# An antibody Fv against a RelE/StbE family toxin

The target is a RelE/StbE family addiction module toxin from Parabacteroides: MEIVWSSFATEGLFSILEYVETDFGSRVSQRVYTDIMGYIETLTKFPNLGIHDDIFSTETLEVRYLLCKQNIIYYLIYKETIYLLSIANSNQSSDRIRKVIADYLRLYK

The starting binder is an antibody Fv: VH: EVQLEESGPELVKPGASVKISCKASGYFFPVYQMNWLRQKPGQGLEWIGWVRADFINYNEKFKDKATLTADTSSSIVYMHLSSLTSDDNAVYFCTRHRHHRGFDYWGEGTLLTVSS VL: DILMTQTPLSLPVSLGDQASISCRSSQSLINEYGNNRLEWYLQKPGQSPTLLIYKGSNRHSGVPDRFSGSGSGTDFTLKISRVEAEDLGVYYCFQSVNDMYTFGAGTKLEVK

Predicted complex (target, then binder):
């Protein structure tokens, strides 16, 4: 199954990696990158692996999330393609993340 | 310490192609955007595109002119410029863009001269 | 594309003067996190540009406090409280709010 990255998910990932490299060094940042990309690769084989999200899902759009340690990966499945909506550290404000996901979902209605 | 080393000046004929490089050191290469900019003689800065890990983004104006690649194991970004004309005469900068800052480290620039 | 308009294009000053450079964008530069994706750069003759200000108002490390950035959304200003000889050159504003990055045309700060 194909993976499509939203700009918000891409910028979220590299924001986390920059933070981690600055505070914990390059080896830790490389480990975080490898772990997150490994979870995303697993979705190509097991797209329903993530937890169903009742807040953002509709009758036509199923939103799921994966927990990768302190990082949350939100995605949806549409027409046999996986769309990455957000990658964020769990310490970020959930209200802001929810607003961004809601704005993104309007583009696929 | 962060360093960006660009390849040296290029003198080429019209219609040729050139590949210029930027070698990064002193940081974890895939985390940050490596950008290419163009500056024609006496003119301002133009953004060409960037590479970050497996992601590439281009200015639409340059999509048919420039091709960006990276060798992550060597920490080198390449820019291939095709079908050169005198309109491509410029200095080409590589520069790192941080998500939470800006262009904080710059190469010295690569002068490209296309002469007939 | 977001159009970045700098004024003035040329700014002659006497050393010690205050200088003010304007940058206006055709669209808001505020991203989803509420940050202005606006940066200021100085390019001295024969040199690579250097970062002065990021996120509209934050000074980059090592930049003297006589430089200040202000504004939000579409209207931004760079001020130099007391121009020194090392401040002469061309100033650029730059935006990275979307996938198509753009520079202003530049403002040349030069001695009268």

Every structure and binding outcome here is computed, and nothing has been measured. Binder residues are marked HC (heavy chain) or LC (light chain), and unmarked residues belong to the target. Numbering runs sequentially along each chain rather than following an antibody scheme.

The site is mostly helical and mixes hydrophobic side chains with glutamates. At the start, CDR-H1 lies against L17, E18, E21 and the stretch from S26 to Q30. CDR-H2 meets W5, E11 and F14, while CDR-H3 meets E11, S15 and E18. The light chain reaches S7, R96 and V100. Each variant is built on, and compared with, the best design so far, called the current lead.

## The light-chain edge

LC E32→Y replaces a CDR-L1 glutamate that rests against V100. Binding-wise, the variant is predicted to be improved, and it becomes the current lead. The tyrosine keeps V100, adds contacts with F8 and D103, and hydrogen-bonds to D103, although HC R98 loses its salt bridge to E18. An aromatic ring probably suits the hydrophobic pair better, and a hydroxyl makes a better neighbor for aspartate than another negative charge.

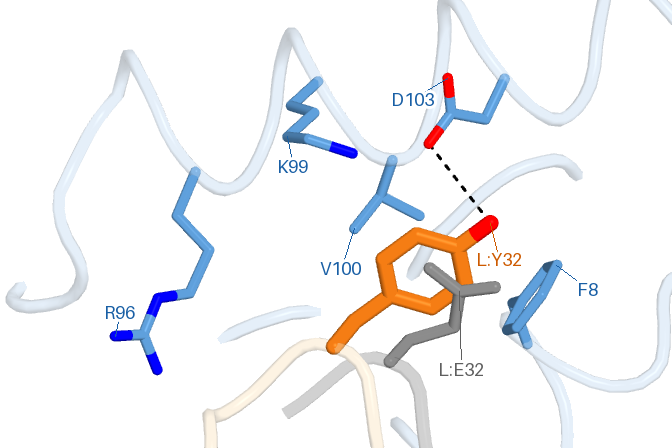
LC E32→Y near F8, V100 and D103, with the old side chain gray, the new one orange and target residues blue. These views use one predicted model apiece and draw its polar contacts as dashes; the text goes by what most predictions agree on, which may be fewer bonds.

## CDR-H2 and CDR-H3 around F14

HC R52→K swaps one cation for another in CDR-H2, where the arginine forms a salt bridge with E11 and lies against F14. Carrying it, the binder is predicted to bind far worse than the current lead, so arginine stays. No reliable bound pose emerges. Charge alone seems insufficient, and the flat guanidinium group may matter.

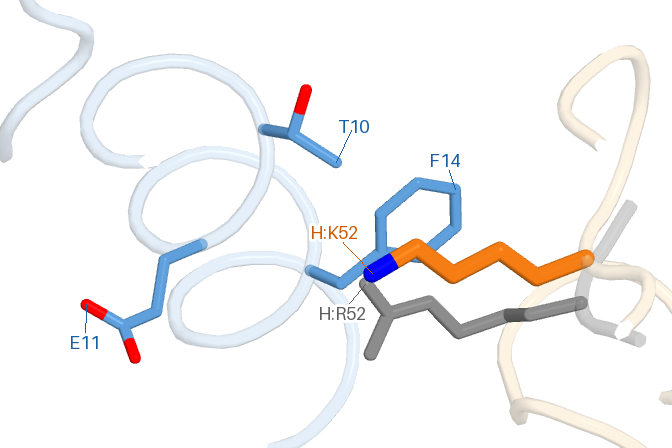
HC R52→K beside target T10, E11 and F14.

HC H99→M changes a CDR-H3 histidine that hydrogen-bonds to E11, touches S15 and makes a backbone hydrogen bond to E18. For this binder, the swap helps predicted binding and is carried forward. Methionine gives up the bond to E11 but keeps the backbone bond and nestles against E11, F14, S15 and E18. Its flexible, nonpolar side chain probably follows the helix surface more closely.

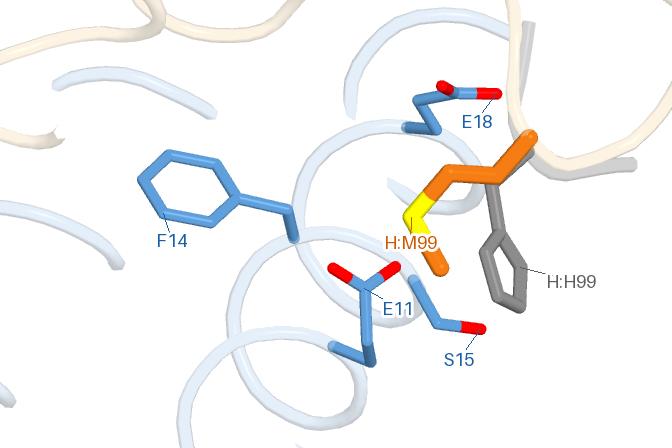
HC H99→M with target E11, F14, S15 and E18.

HC R52→Q puts a neutral amide in place of the arginine that engages E11 and F14. The model suggests that this leaves affinity lower than before, and the swap is dropped. Glutamine still touches F14, but the salt bridge is gone, a plausible part of the cost. Elsewhere, HC M99 loses its packing against E18, while HC R98 regains its salt bridge there and HC F28 gains a backbone hydrogen bond to E21.

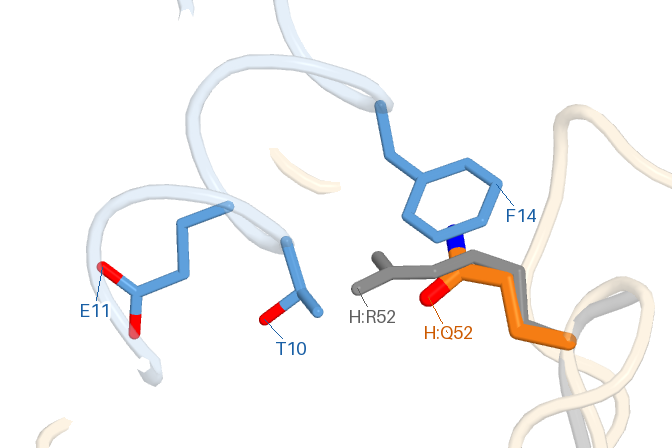
HC R52→Q beside target T10, E11 and F14.

HC H100→F replaces a histidine that hydrogen-bonds to S15 and sits against S15 and E18. Where this swap is made, predicted affinity slips, so the lead is unchanged. Phenylalanine retains only nonpolar contact with S15, and HC M99 stops packing against E18, though HC F28 reaches target Y33. A looser fit along S15 and E18 may be the cost in this setting.

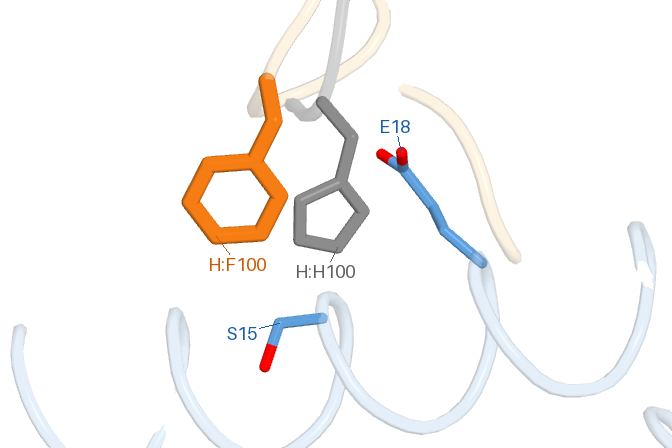
HC H100→F with target S15 and E18.

HC R52→K and HC A53→L together alter two neighbors that touch F14, the first also pairing with E11. Binding-wise, the variant is predicted to be severely impaired, and neither swap is kept. Both new side chains contact F14, leucine adds target Y33, and lysine pairs with E18 instead of E11. HC V31 loses E18. Lysine already fares badly alone, so leucine's own effect is unknown.

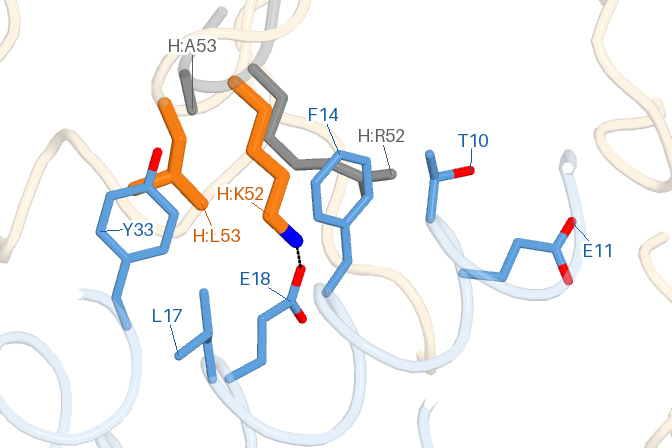
HC R52→K and HC A53→L among target E11, F14, E18 and Y33.

HC R52→Y with HC A53→V brings a ring and a branched side chain to the same positions by E11 and F14. Carrying both, the binder is expected to bind far worse than the current lead, which stands. The complex cannot be placed with confidence, leaving no contacts to interpret. Loss of arginine, crowding, or both could be responsible.

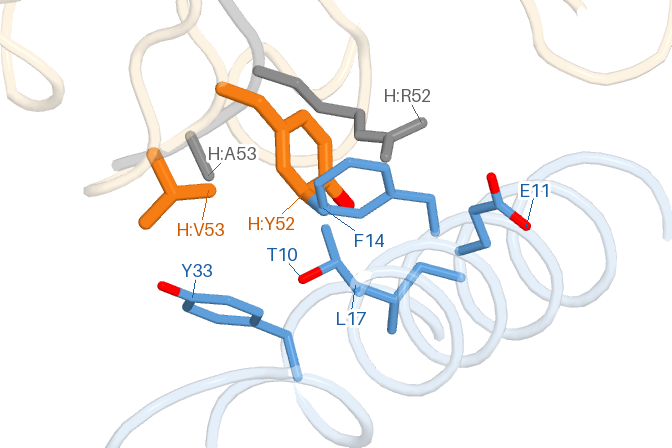
HC R52→Y and HC A53→V near target E11, F14, L17 and Y33.

## CDR-H1 and the neighboring loops

HC Y32→F removes the hydroxyl from a CDR-H1 residue that touches E18 and hydrogen-bonds to E21. It comes with HC H100→Y, at the histidine against S15 and E18. For this binder, the pair helps modelled binding, and both swaps enter the lead.

HC F32 lies against E18 and E21, while HC Y100 only grazes E11. HC F28 trades its packing against E21 for backbone hydrogen bonds to E21 and S26 and contact with target Y33, and HC M99 loses packing against E18. CDR-H1 may be better seated, but neither swap can take the credit alone. The histidine's bond to S15 is evidently dispensable here.

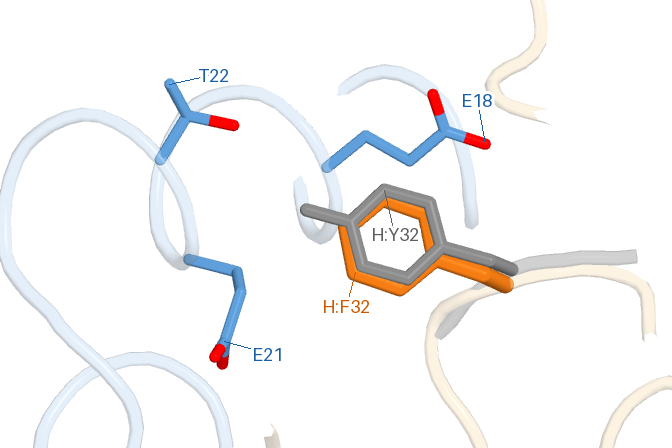
HC Y32→F with target E18, E21 and T22.

HC V31→I enlarges a residue touching L17 and E18, while HC F55→L removes a ring that contacts W5, T10 and F14. The model suggests that affinity ends up much lower, and both are discarded. Isoleucine reaches F14, L17 and E21, but leucine finds no lasting partner. HC A53 also loses F14, and LC Y32 loses a hydrogen bond to the K99 backbone. Losing the aromatic packing is a likely cause, though the swaps are not separated.

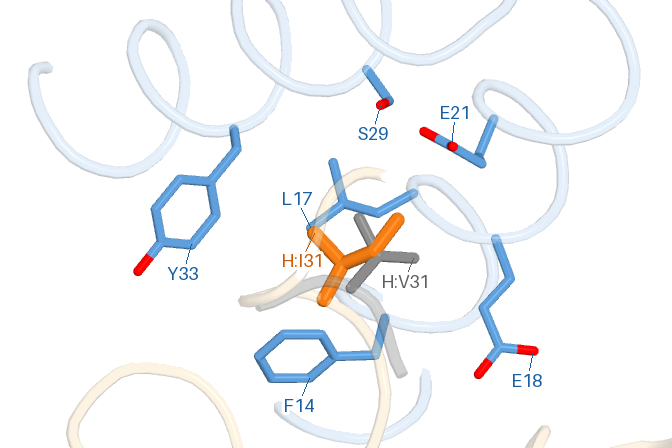
HC V31→I among target F14, L17, E18 and E21.

## The rim and center of the site

HC D54→F and LC R37→M replace two charged residues, in CDR-H2 and CDR-L1, that have no stable contact with the target. With these swaps, computed affinity climbs, and both are carried forward. HC F54 now touches target M37, while LC M37 still makes no consistent contact. LC Y32 loses its bond to the K99 backbone, and LC Y33 leaves R96. The new hydrophobic contact is the most visible explanation, but an indirect light-chain contribution remains possible.

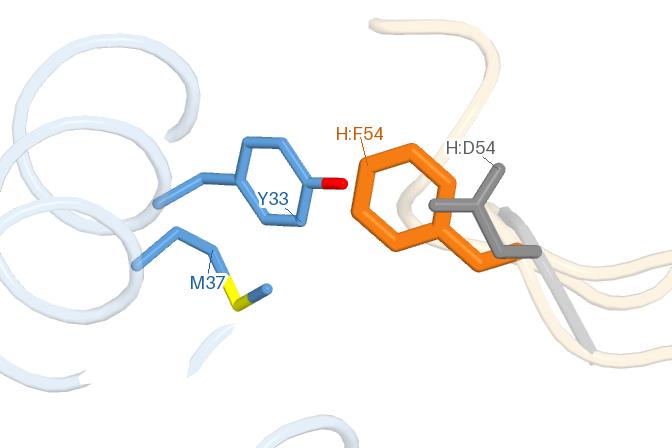
HC D54→F near target Y33 and M37.

HC R98→Q changes an arginine that now hydrogen-bonds to T22. Predicted binding is essentially unchanged, and the lead keeps arginine. Glutamine merely brushes E18 and T22, which suggests that neither the hydrogen bond nor the charge contributes much.

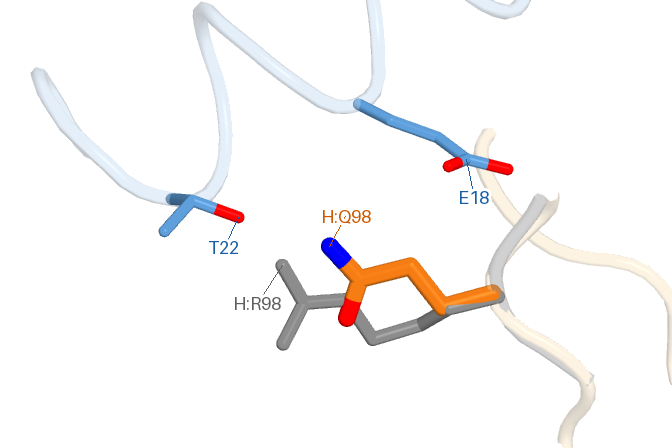
HC R98→Q with target E18 and T22.

HC R52→E reverses the charge of a residue that, in this lead, touches F14 without a salt bridge to E11. Carrying it, the binder is predicted to bind far worse than the current lead, and the swap is rejected. There is no dependable pose. Repulsion from the target's glutamates is plausible, although the lysine result suggests that shape matters too.

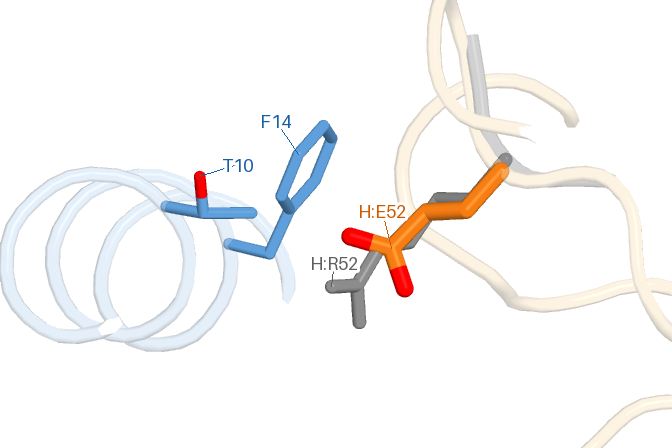
HC R52→E, laid onto the earlier design's pose, beside target T10 and F14.

HC F54→I exchanges the ring against target M37 for a branched aliphatic side chain. For this binder, the swap is about neutral in the prediction, so phenylalanine remains. Isoleucine makes the same contact, implying that this spot does not require an aromatic ring.

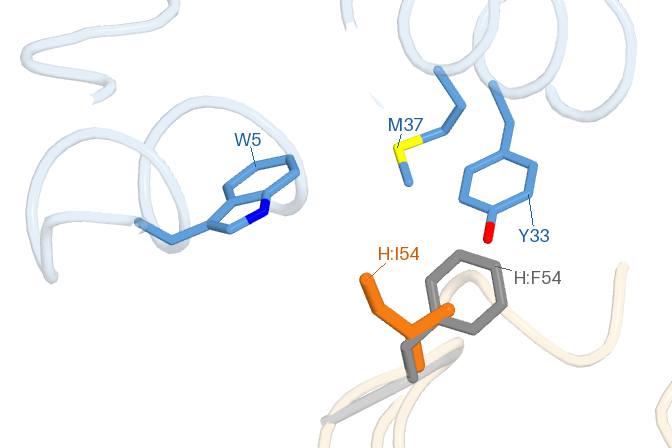
HC F54→I near target W5, Y33 and M37.

HC F54→Y adds a hydroxyl to the ring by target M37, and HC M99→K puts a charge where methionine covers E11, F14 and S15. The model suggests that the pair lowers affinity, and neither is retained. Tyrosine keeps the M37 contact. Lysine touches only E11 and loses the backbone bond to E18, while HC Y100 gains a hydrogen bond to E11. The lost contacts point toward the lysine, without proving it responsible.

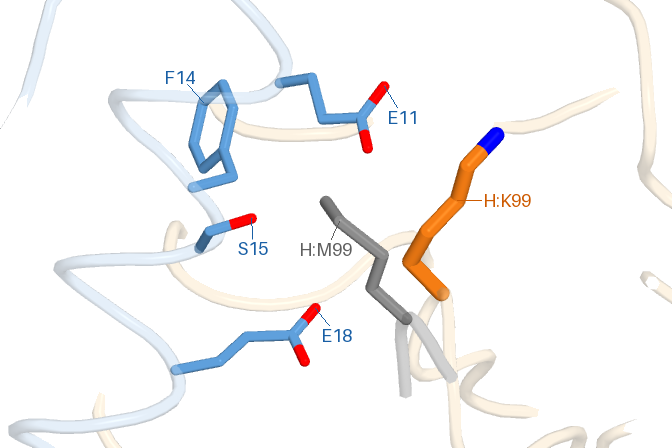
HC M99→K with target E11, F14, S15 and E18.

## CDR-H3 near E18

HC H97→Y enlarges a residue that only skims E18. Where this swap is made, expected affinity is roughly preserved, and histidine stays. Tyrosine is just as peripheral. HC M99 gains packing against E18, HC Y100 hydrogen-bonds to E11, and LC Y33 touches E11, so extra contacts do not always bring a better prediction.

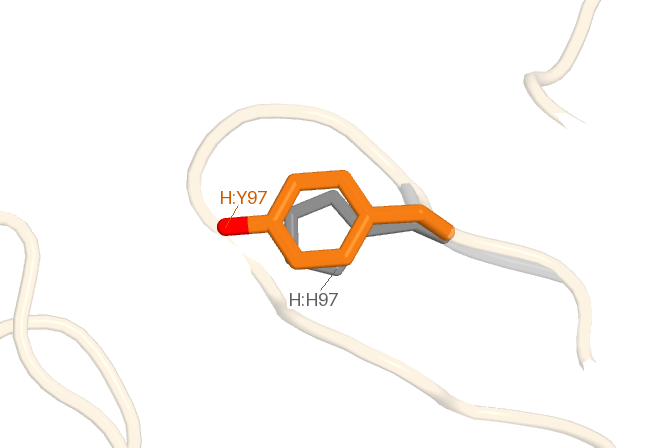
HC H97→Y, with no target residue close enough to be drawn.

HC R98→N shortens the residue bonded to T22, and HC M99→Y puts a ring where methionine lies along E11, F14 and S15. Binding-wise, the variant is modelled as greatly impaired and is set aside. Asparagine hardly reaches E18, and HC Y99 keeps only the backbone bond to E18. HC Y100 picks up E18, Y19 and the S15 backbone, while HC V31 loses E21. Since HC position 98 tolerates glutamine, the missing methionine packing is the likelier cause, though asparagine could also contribute.

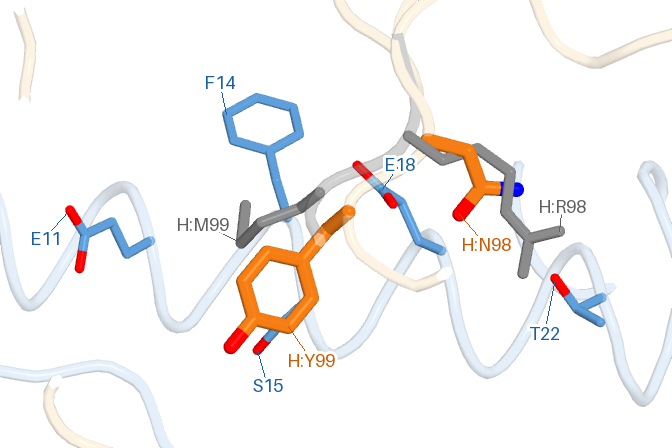
HC R98→N and HC M99→Y with target E11, F14, S15, E18 and T22.

## The CDR-H1 and CDR-L1 flanks

HC P30→Y replaces a proline that lightly touches F14 and target Y33. Alongside it, LC Y32→N shrinks the residue that contacts F8, V100 and D103 and hydrogen-bonds to K99 and D103. Carrying both, the binder is predicted to bind far worse than the current lead, so neither is adopted. HC Y30 rests against target Y33 and LC Y33 regains R96, but LC N32 holds only F8. The reduced light-chain patch probably costs much, and removing proline may also loosen CDR-H1.

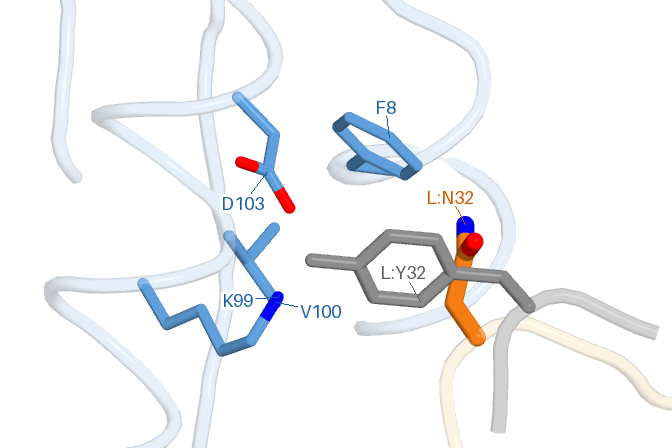
LC Y32→N near target F8, K99, V100 and D103.

HC P30→E puts an acid at that same lightly engaged proline, while HC F32→I removes the ring against E18 and E21. For this binder, the pair strongly hinders predicted binding, and the lead stands. Glutamate stays marginal, and isoleucine keeps only E18. HC V31 loses E18 and HC A53 loses target Y33, although LC Y33 regains R96. Thinner packing, an acid near an acidic helix and loss of proline's rigidity are all possible causes.

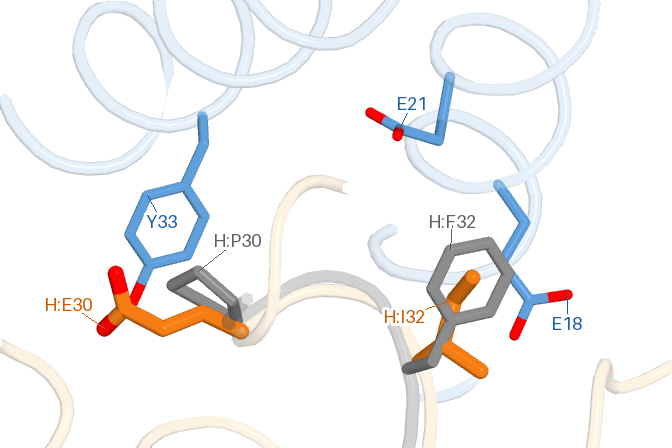
HC P30→E and HC F32→I with target E18, E21 and Y33.

## The whole interface

The best design carries HC Y32→F, HC D54→F, HC H99→M, HC H100→Y, LC E32→Y and LC R37→M. It is predicted to bind far better than the start, with a confidently modelled interface.

Its sequence is: VH: EVQLEESGPELVKPGASVKISCKASGYFFPVFQMNWLRQKPGQGLEWIGWVRAFFINYNEKFKDKATLTADTSSSIVYMHLSSLTSDDNAVYFCTRHRMYRGFDYWGEGTLLTVSS VL: DILMTQTPLSLPVSLGDQASISCRSSQSLINYYGNNMLEWYLQKPGQSPTLLIYKGSNRHSGVPDRFSGSGSGTDFTLKISRVEAEDLGVYYCFQSVNDMYTFGAGTKLEVK

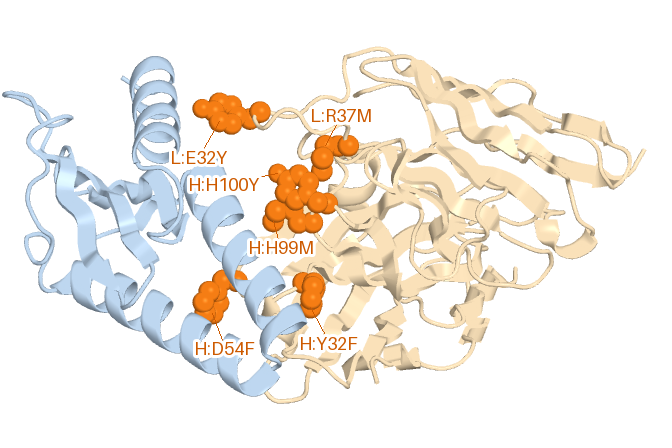
The final complex, with the target pale blue, the binder pale orange and side chains that differ from the start as orange spheres.

The predictions favor close, largely nonpolar packing around target F14. Flexible methionine at HC 99 suits the helix surface, and phenylalanine at HC 55 spans W5, T10 and F14. At HC 52 they favor arginine over every replacement tried, even though its salt bridge is absent from the final model. At LC 32 they favor tyrosine, whose ring and hydroxyl suit the mixed patch of F8, K99, V100 and D103.

In CDR-H1, HC F28, HC V31 and HC F32 supply hydrophobic packing, with backbone hydrogen bonds from HC F28, a position never varied. HC 54 accepts either phenylalanine or isoleucine against target M37. HC 97 tolerates tyrosine and HC 98 glutamine, without clear gain.

The predictions argue against replacing HC R52, even with lysine, and against phenylalanine as a lone swap for HC H100. With less certainty, because the swaps come in pairs, they also disfavor lysine or tyrosine at HC 99, removal of HC P30, and loss of the rings at HC 32, HC 55 or LC 32. Despite the site's many glutamates, side-chain fit appears to count for more than simply adding positive charge.